User: What surface of the target does this binder cover?
The target, a SiaC family regulatory phosphoprotein from Marinoscillum sp.: MTTFTTSAPVTPTSAPAEKLILRYVADADMIAAKGRSTGLEVLPAYSQLIEKASKHFEHSNKLNCYFHFSVINASTTKLLFNLFSMLTKETRKGNQVTIYWVVEQDDEDLIDVGLDFKNALNLDFRITIK
The starting minibinder: MKEERREKIKRRIERAMKSDDEEEIEALAYAVIKSMRDMGEDDPELIKGLKKLIKKAFKVSPEVAEKFKEGKGLGEGLPPHLKELKEELLKEL

Predicted structure:
């Protein structure tokens, strides 16, 4: 009964990861984020997004932000908190910011994350269940 | 682990019953349904709590109630072991 412990461990290959799509569309007063946000390679993209969002209000008084993640990690949650905190400051200046948090009805964890952001932040934070 | 999941269900129901935000109430309803479905949870007190939560969701959002009548939204999520609850809610609509 000892015959099977000698195999080399198989490094599990996840199913091909859904890519993160981050978009800023100045003419539409829009940010959109969709997909899987778990890799270290996403950090520079979030940094650029935060900078573009802050500069957006030099030329507009409105920003609508859409988030439809399949997976996020703690690093993404921290980056999102930084973005939302900056946007909260923009609403104090009189700018209009609306956050659309889109989650699947079976994604209990992302529902919880959205509820936590909604409760923690003084933003127009809207949760849409799909 | 089972006791932790039940306590979380209770806290979500309590939070929803204190809320006047229709989106928060609906989101909490989905989270409770998902948890009870995954656990096969059939504790009568939790089922009573879920019923109150869903009825509150109907009250604050007629759209949620209409989707439920059509077998969509919250109705789509209710598992077979809660069939009697689903039928009771439909009769009360």
């Amino acid at each position: 009964m000892t015959t099977f412990t000698t195999s080399a461990p198989v490094t599990p290959t996840s199913a091909p990861a859904e890519k993160l799509i981050l978009r800023y569309v100045a003419d539409a007063d829009m940010i959109a984020a969709k997909g899987r946000s778990t890799g270290l390679e996403v950090l520079p993209a979030y940094s650029q997004l935060i900078e573009k969002a802050s500069k957006h209000f030099e030329h507009s008084n409105k920003l609508n932000c859409y988030f439809h993640f399949s997976v996020i990690n703690a690093s993404t949650t921290k980056l999102l908190f930084n973005l939302f905190s900056m946007l909260t400051k923009e609403t104090r200046k009189g700018n209009q910011v609306t956050i659309y948090w889109v989650v699947e009805q079976d994604d209990e964890d992302l529902i919880d994350v959205g509820l936590d952001f909604k409760n923690a932040l003084n933003l127009d934070f809207r949760i849409t269940i799909k | 682990m089972k006791e932790e999941r039940r306590e979380k269900i209770k806290r979500r129901i309590e939070r929803a019953m204190k809320s006047d935000d229709e989106e928060e109430i609906e989101a909490l309803a989905y989270a409770v349904i998902k948890s009870m479905r995954d656990m096969g949870e059939d504790d009568p007190e939790l089922i009573k709590g879920l019923k109150k939560l869903i009825k509150k969701a109907f009250k604050v959002s007629p759209e949620v109630a209409e989707k439920f009548k059509e077998g969509k939204g919250l109705g789509e999520g209710l598992p077979p072991h809660l069939k009697e609850l689903k039928e009771e809610l439909l009769k009360e609509l």

Reply: It covers a target helix bearing acidic E108 and D112, hydrophobic I111 and L115, and K118 and N119. Beside that lie a loop with Q105 and D106 and a strand with F125, R126, I127 and I129. The binder faces them mainly with its first two helices. All structures and binding effects here come from computation, with no experiment behind them.

User: I'm tempted to drop A31R with G73K from the panel. Binder A31, in helix 2, grazes target E108 and I111, and loop residue G73 grazes Q105. Would I miss a better binder?

Reply: No, drop it; predicted binding declines sharply, and no reliable complex emerges. Long side chains may not fit where such small residues approach the target. The starting design remains the current lead.

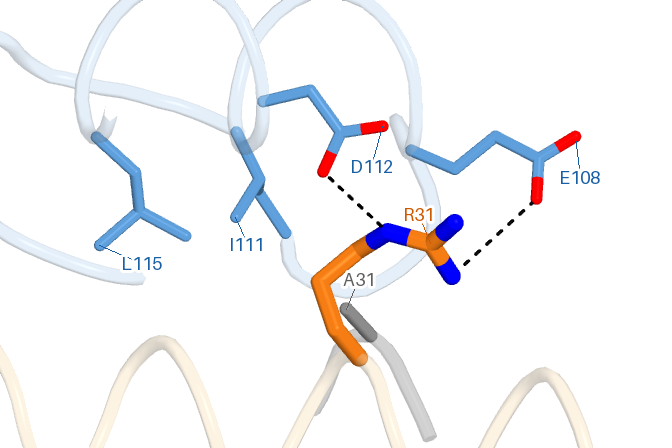
Binder A31R near target E108, I111, D112 and L115, with the old side chain gray, the new one orange and target residues blue. The close-ups each come from a single predicted structure, whose polar contacts are dashed; the discussion ignores those that don't recur across predictions.

User: What is your best estimate for E14A, E24V, G40I and K52E together? Of these binder residues, only E24 has a steady contact, against target L115.

Reply: Binding is roughly preserved, by this estimate. V24 rests against L115 and K118, while the others stay off the target. Position 24 apparently tolerates losing its charge here. The current lead is unchanged.

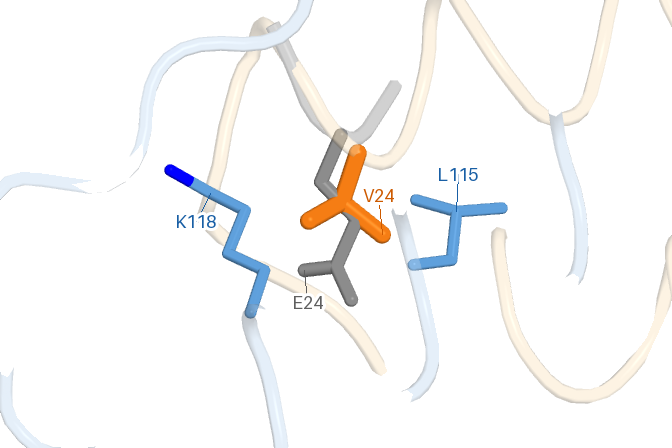
Binder E24V beside target L115 and K118.

User: Assume D21E and K34R are introduced. The binder's loop residue D21 forms a salt bridge with target K118, and K34 in helix 2 lies against D106 and E108. Is binding predicted to drop?

Reply: Yes, steeply, and the binder's placement becomes uncertain. Both replacements keep their charge, so size or shape may matter, but their effects can't be separated. The pair is left behind.

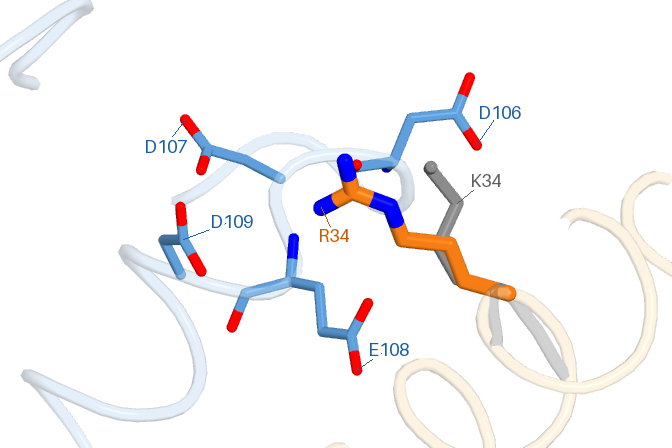
Binder K34R, overlaid on the earlier pose, near target D106, D107, E108 and D109.

User: Would skipping Y30V with K34Q cost me a better binder? Binder Y30 leans on target Q105 and I129, and K34 on D106 and E108.

Reply: No, skip it; predicted binding falls far, with no trustworthy pose. Valine lacks the ring's reach and glutamine lacks a charge to complement the acidic patch, so either could be responsible.

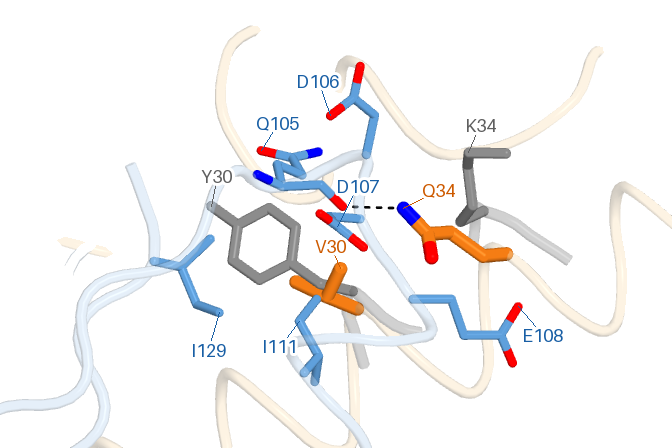
Binder Y30V and K34Q near target Q105, D106, E108 and I129.

User: How do you estimate R12Q, E24R, Y30F and E76S? Binder R12, in helix 1, bridges to target E108 and D112. E24 touches L115, Y30 touches Q105 and I129, and E76 brushes Q105.

Reply: They weaken binding greatly, by this estimate, and leave the pose unresolved. Losing arginine's salt bridges is a plausible cause, though it isn't isolated. The starting design still leads.

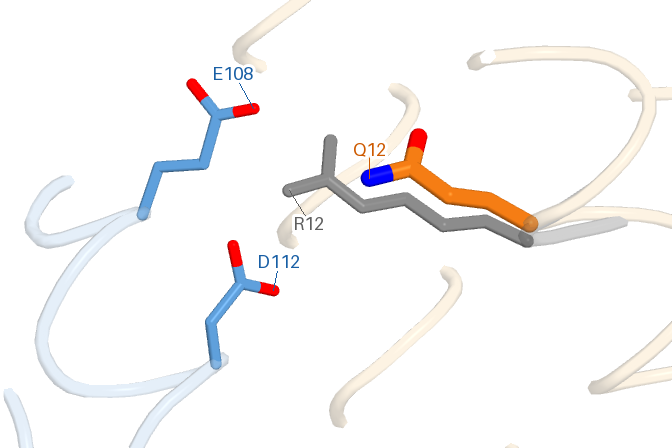
Binder R12Q, overlaid on the earlier pose, near target E108 and D112.

User: Suppose we make E26L in binder helix 2 and K59E in helix 3, where neither residue steadily touches the target. Is binding predicted to drop?

Reply: No, it's predicted to rise, and this design becomes the current lead. Neither new residue makes a steady contact either, so the contacts don't explain the gain.

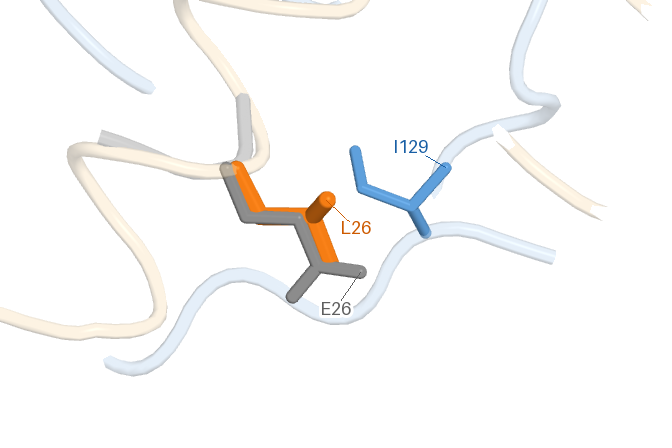
Binder E26L with target I129.

User: I'm tempted to drop D21E with E24T. Binder D21 pairs with target K118, and E24 now only skims L115 and K118. Would I miss an improvement?

Reply: No, drop it; predicted binding declines sharply. Yet E21 keeps the salt bridge and T24 settles against L115, so the contacts offer no clear reason. The current lead stands.

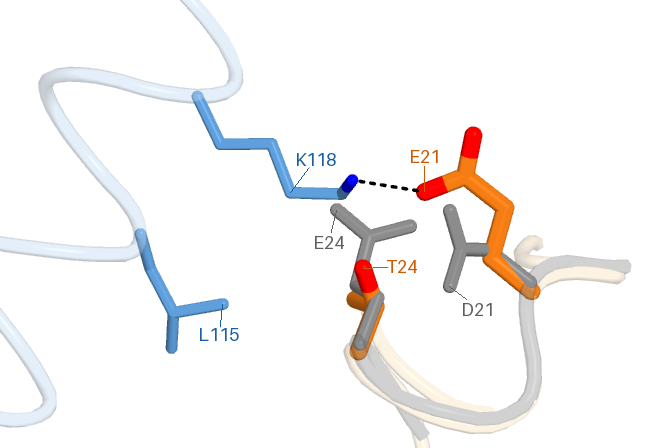
Binder E24T and D21E beside target L115 and K118.

User: Do R12F, D21H, A27L and K34Y strengthen, weaken or preserve binding? Binder R12 pairs with target E108 and D112, D21 with K118, A27 sits against L115, and K34 against D106 and E108.

Reply: They weaken it greatly, by this estimate, with no dependable complex. Removing complementary charges while enlarging a small contact residue probably disturbs several places at once. None is kept.

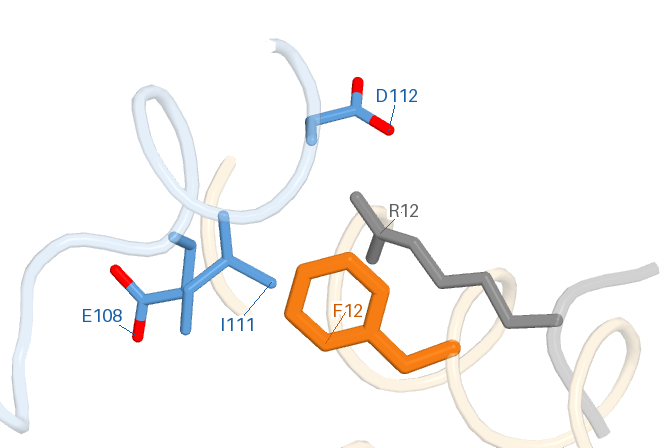
Binder R12F near target E108, I111 and D112.

User: Assume E66K is introduced in binder helix 4, where E66 has no steady target contact. Is binding predicted to drop?

Reply: No, it's predicted to stay about level. K66 is also clear of the target, which likely explains why reversing the charge matters little. It isn't carried forward.

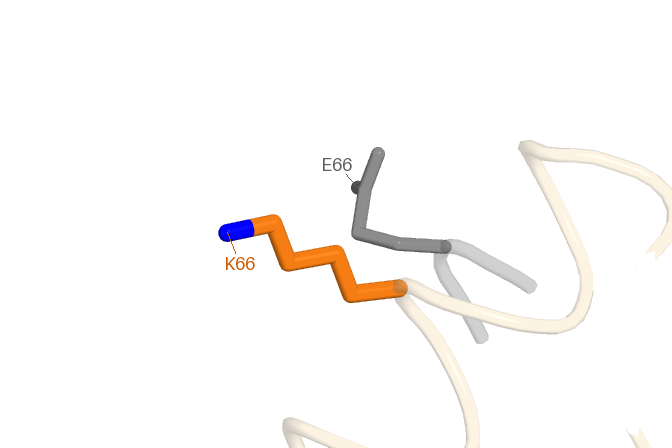
Binder E66K, with no target residue close enough to draw.

User: Can I leave out R12A, R15Y, A31L and G73M without missing a better binder? Binder R12 bridges to target E108 and D112, and R15 touches L115 and hydrogen-bonds to its backbone. A31 grazes E108 and I111, and G73 grazes Q105.

Reply: Yes, leave them out; predicted binding declines severely, and no convincing pose remains. Lost arginine contacts or crowding at the small residues could each account for it.

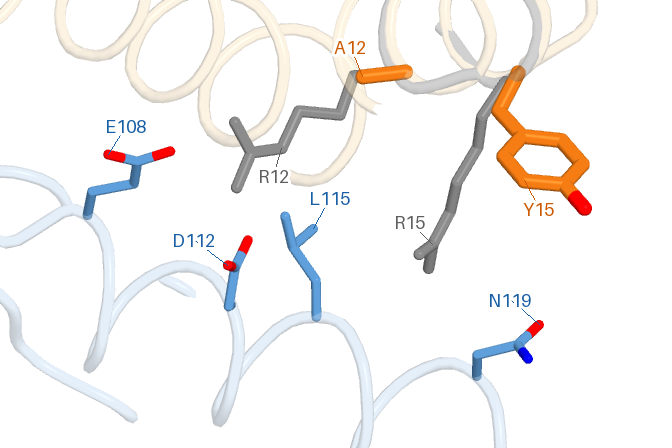
Binder R15Y and R12A, overlaid on the earlier pose, near target E108, D112, L115 and N119.

User: What is your estimate for D21E, E23R, R37F and E76R? Binder D21 pairs with target K118, while E23 lies against R126 and hydrogen-bonds to the I127 backbone. R37 brushes D106, and E76 brushes Q105.

Reply: Binding weakens greatly, by this estimate, and the pose is unreliable. R23 would bring positive charge toward K118 and R126, one possible cause among several. The current lead holds.

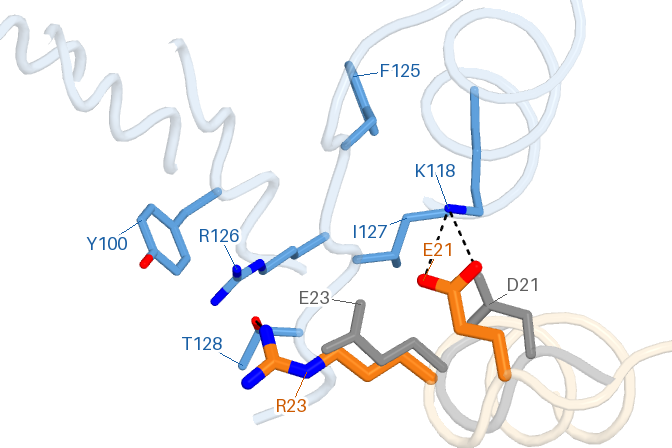
Binder E23R and D21E near target K118, F125, R126 and I127.

User: Assume R12N, R15Q, K34M and G77L. Binder R12 bridges to target E108 and D112, R15 contacts L115, K34 meets D106 and E108, and G77 skims Q105. Is binding predicted to drop?

Reply: Yes, a long way, with no credible placement. Stripping positive charge from a face that meets an acidic surface is the likely problem, though no single replacement can be blamed. The design is set aside.

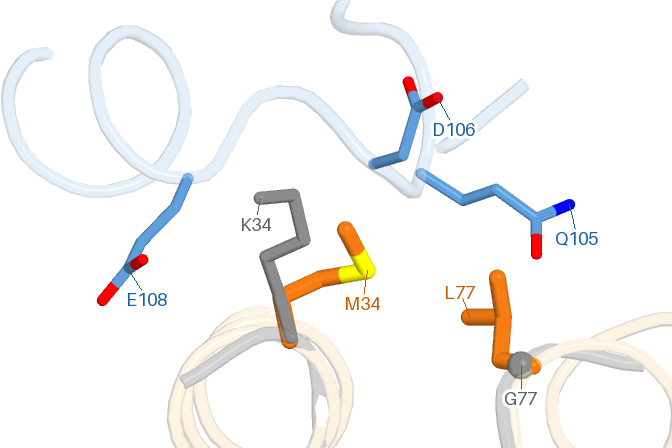
Binder K34M and G77L, overlaid on the earlier pose, near target Q105, D106 and E108.

User: I'm tempted to drop E14A, E23D, E24T and D42E. Binder E23 contacts target R126 and the I127 backbone, E24 skims L115 and K118, and the others have no steady contact. Would I miss a better binder?

Reply: Yes, keep this design; it is predicted to bind far better and becomes the current lead. D23 retains the backbone hydrogen bond and lies against I127 instead of R126, T24 rests on L115, and A14 and E42 stay off the target. The shorter acid may fit the strand more snugly, but the credit belongs to the group, especially as E24T also appears in a much poorer design.

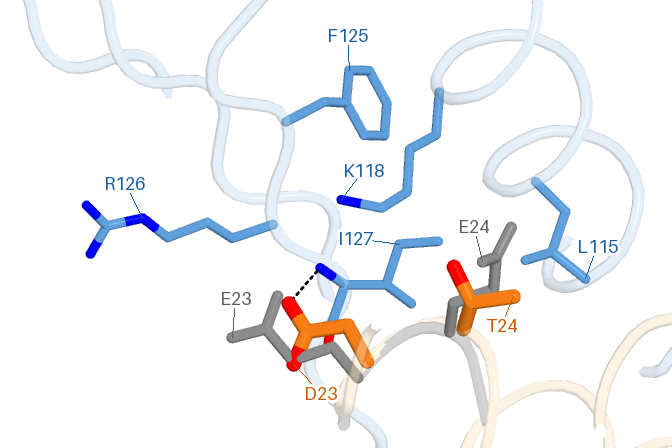
Binder E23D and E24T near target L115, K118, R126 and I127.

User: How do you estimate R15L, D23W, A31K and K34N? Binder R15 now brushes target L115 and N119, D23 holds I127, A31 grazes E108 and I111, and K34 meets D106 and E108.

Reply: They weaken binding greatly, by this estimate, leaving no reliable pose. Tryptophan cannot mimic a small carboxylate at the strand, though the other replacements may hurt too. None is retained.

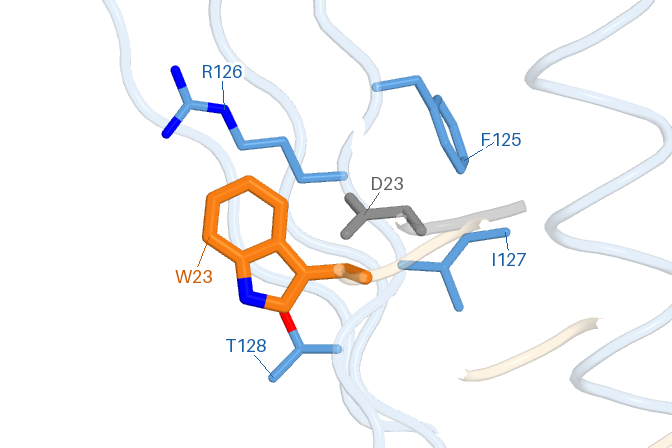
Binder D23W near target F125, R126, I127 and T128.

User: Assume K8R alone. Binder K8, in helix 1, forms a salt bridge with target D112. Is binding predicted to drop?

Reply: Yes, it's predicted to drop. R8 loses that bridge and merely brushes E108. Positive charge alone seems insufficient without the geometry to meet D112, so K8 stays.

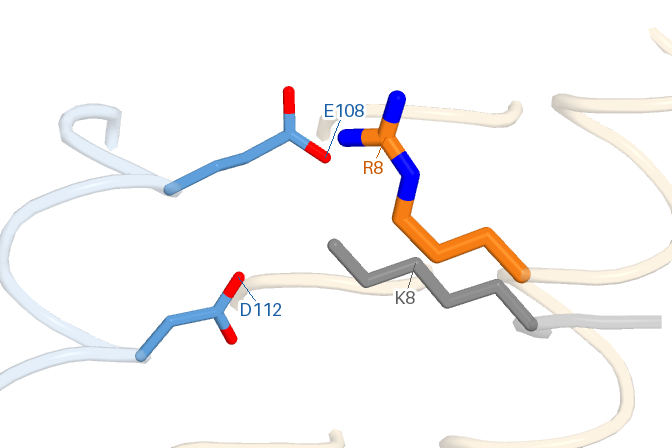
Binder K8R near target E108 and D112.

User: I'm tempted to drop D21E on its own, where binder D21 pairs with target K118. Would I miss a better binder?

Reply: Yes, keep it; predicted binding improves, making this the current lead. E21 keeps the bridge, binder D23 gains one to K118, and R15 settles against L115, although T24 loosens from L115. The longer side chain may let both acids share the lysine. Every earlier design containing D21E fares much worse, so its value appears to depend on the surrounding residues.

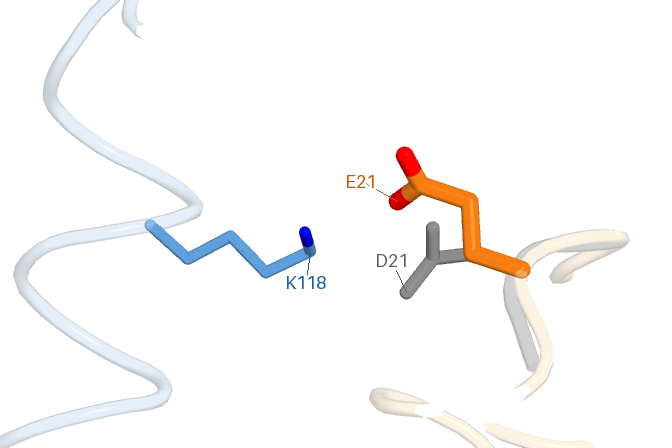
Binder D21E beside target K118.

User: What is your estimate for K8S, at the binder lysine that pairs with target D112?

Reply: It weakens binding, by this estimate. Short, neutral S8 makes no steady contact. As with arginine, the lost D112 bridge is the likely cause, and K8 stays.

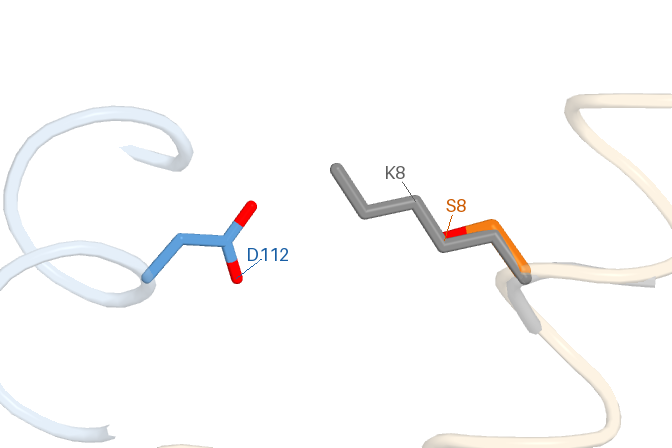
Binder K8S near target D112.

User: Assume E21D and T24E together. Binder E21 bridges to target K118, and T24 lightly touches L115 and K118. Is binding predicted to drop?

Reply: Yes, it's predicted to drop. D21 still pairs with K118 and lies against it, and E24 rests on L115, but binder D23 loses its bridge to K118. That fits the idea of a shared lysine, though T24E may contribute. The current lead stands.

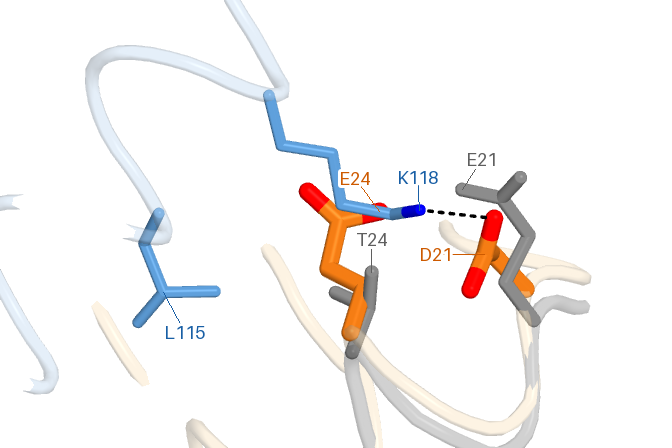
Binder T24E and E21D beside target L115 and K118.

User: Which design is best overall, and what does this target want?

Reply: The best carries E14A, D21E, E23D, E24T, E26L, D42E and K59E. It is predicted to bind far better than the start, with a confidently modelled interface.
Its sequence: MKEERREKIKRRIARAMKSDEEDTILALAYAVIKSMRDMGEEDPELIKGLKKLIKKAFEVSPEVAEKFKEGKGLGEGLPPHLKELKEELLKEL

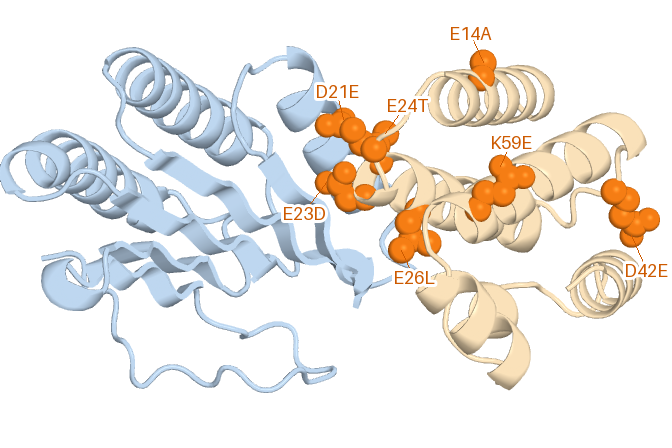
The final complex, with the target pale blue, the binder pale orange and the changed side chains as orange spheres.

The predictions favor positive binder residues facing the target's acidic patch: K8 at D112, R12 at E108 and D112, and K34 at D106 and E108. Lysine at position 8 has the most direct support, since R12 and K34 change only alongside other residues. Target K118 favors acids, with binder E21 and D23 working together and D23 also hydrogen-bonding to the I127 backbone. Binder R15, A27 and L28 cover target L115, while the Y30 ring spans Q105 and I129. Binder D38 remains close to the like-charged E108, and no design tests replacing it.

The predictions argue against removing those complementary charges and, less certainly, against bulky residues at binder positions 23, 27, 31, 73 and 77. They also caution against assuming that a swap is harmless because it preserves charge.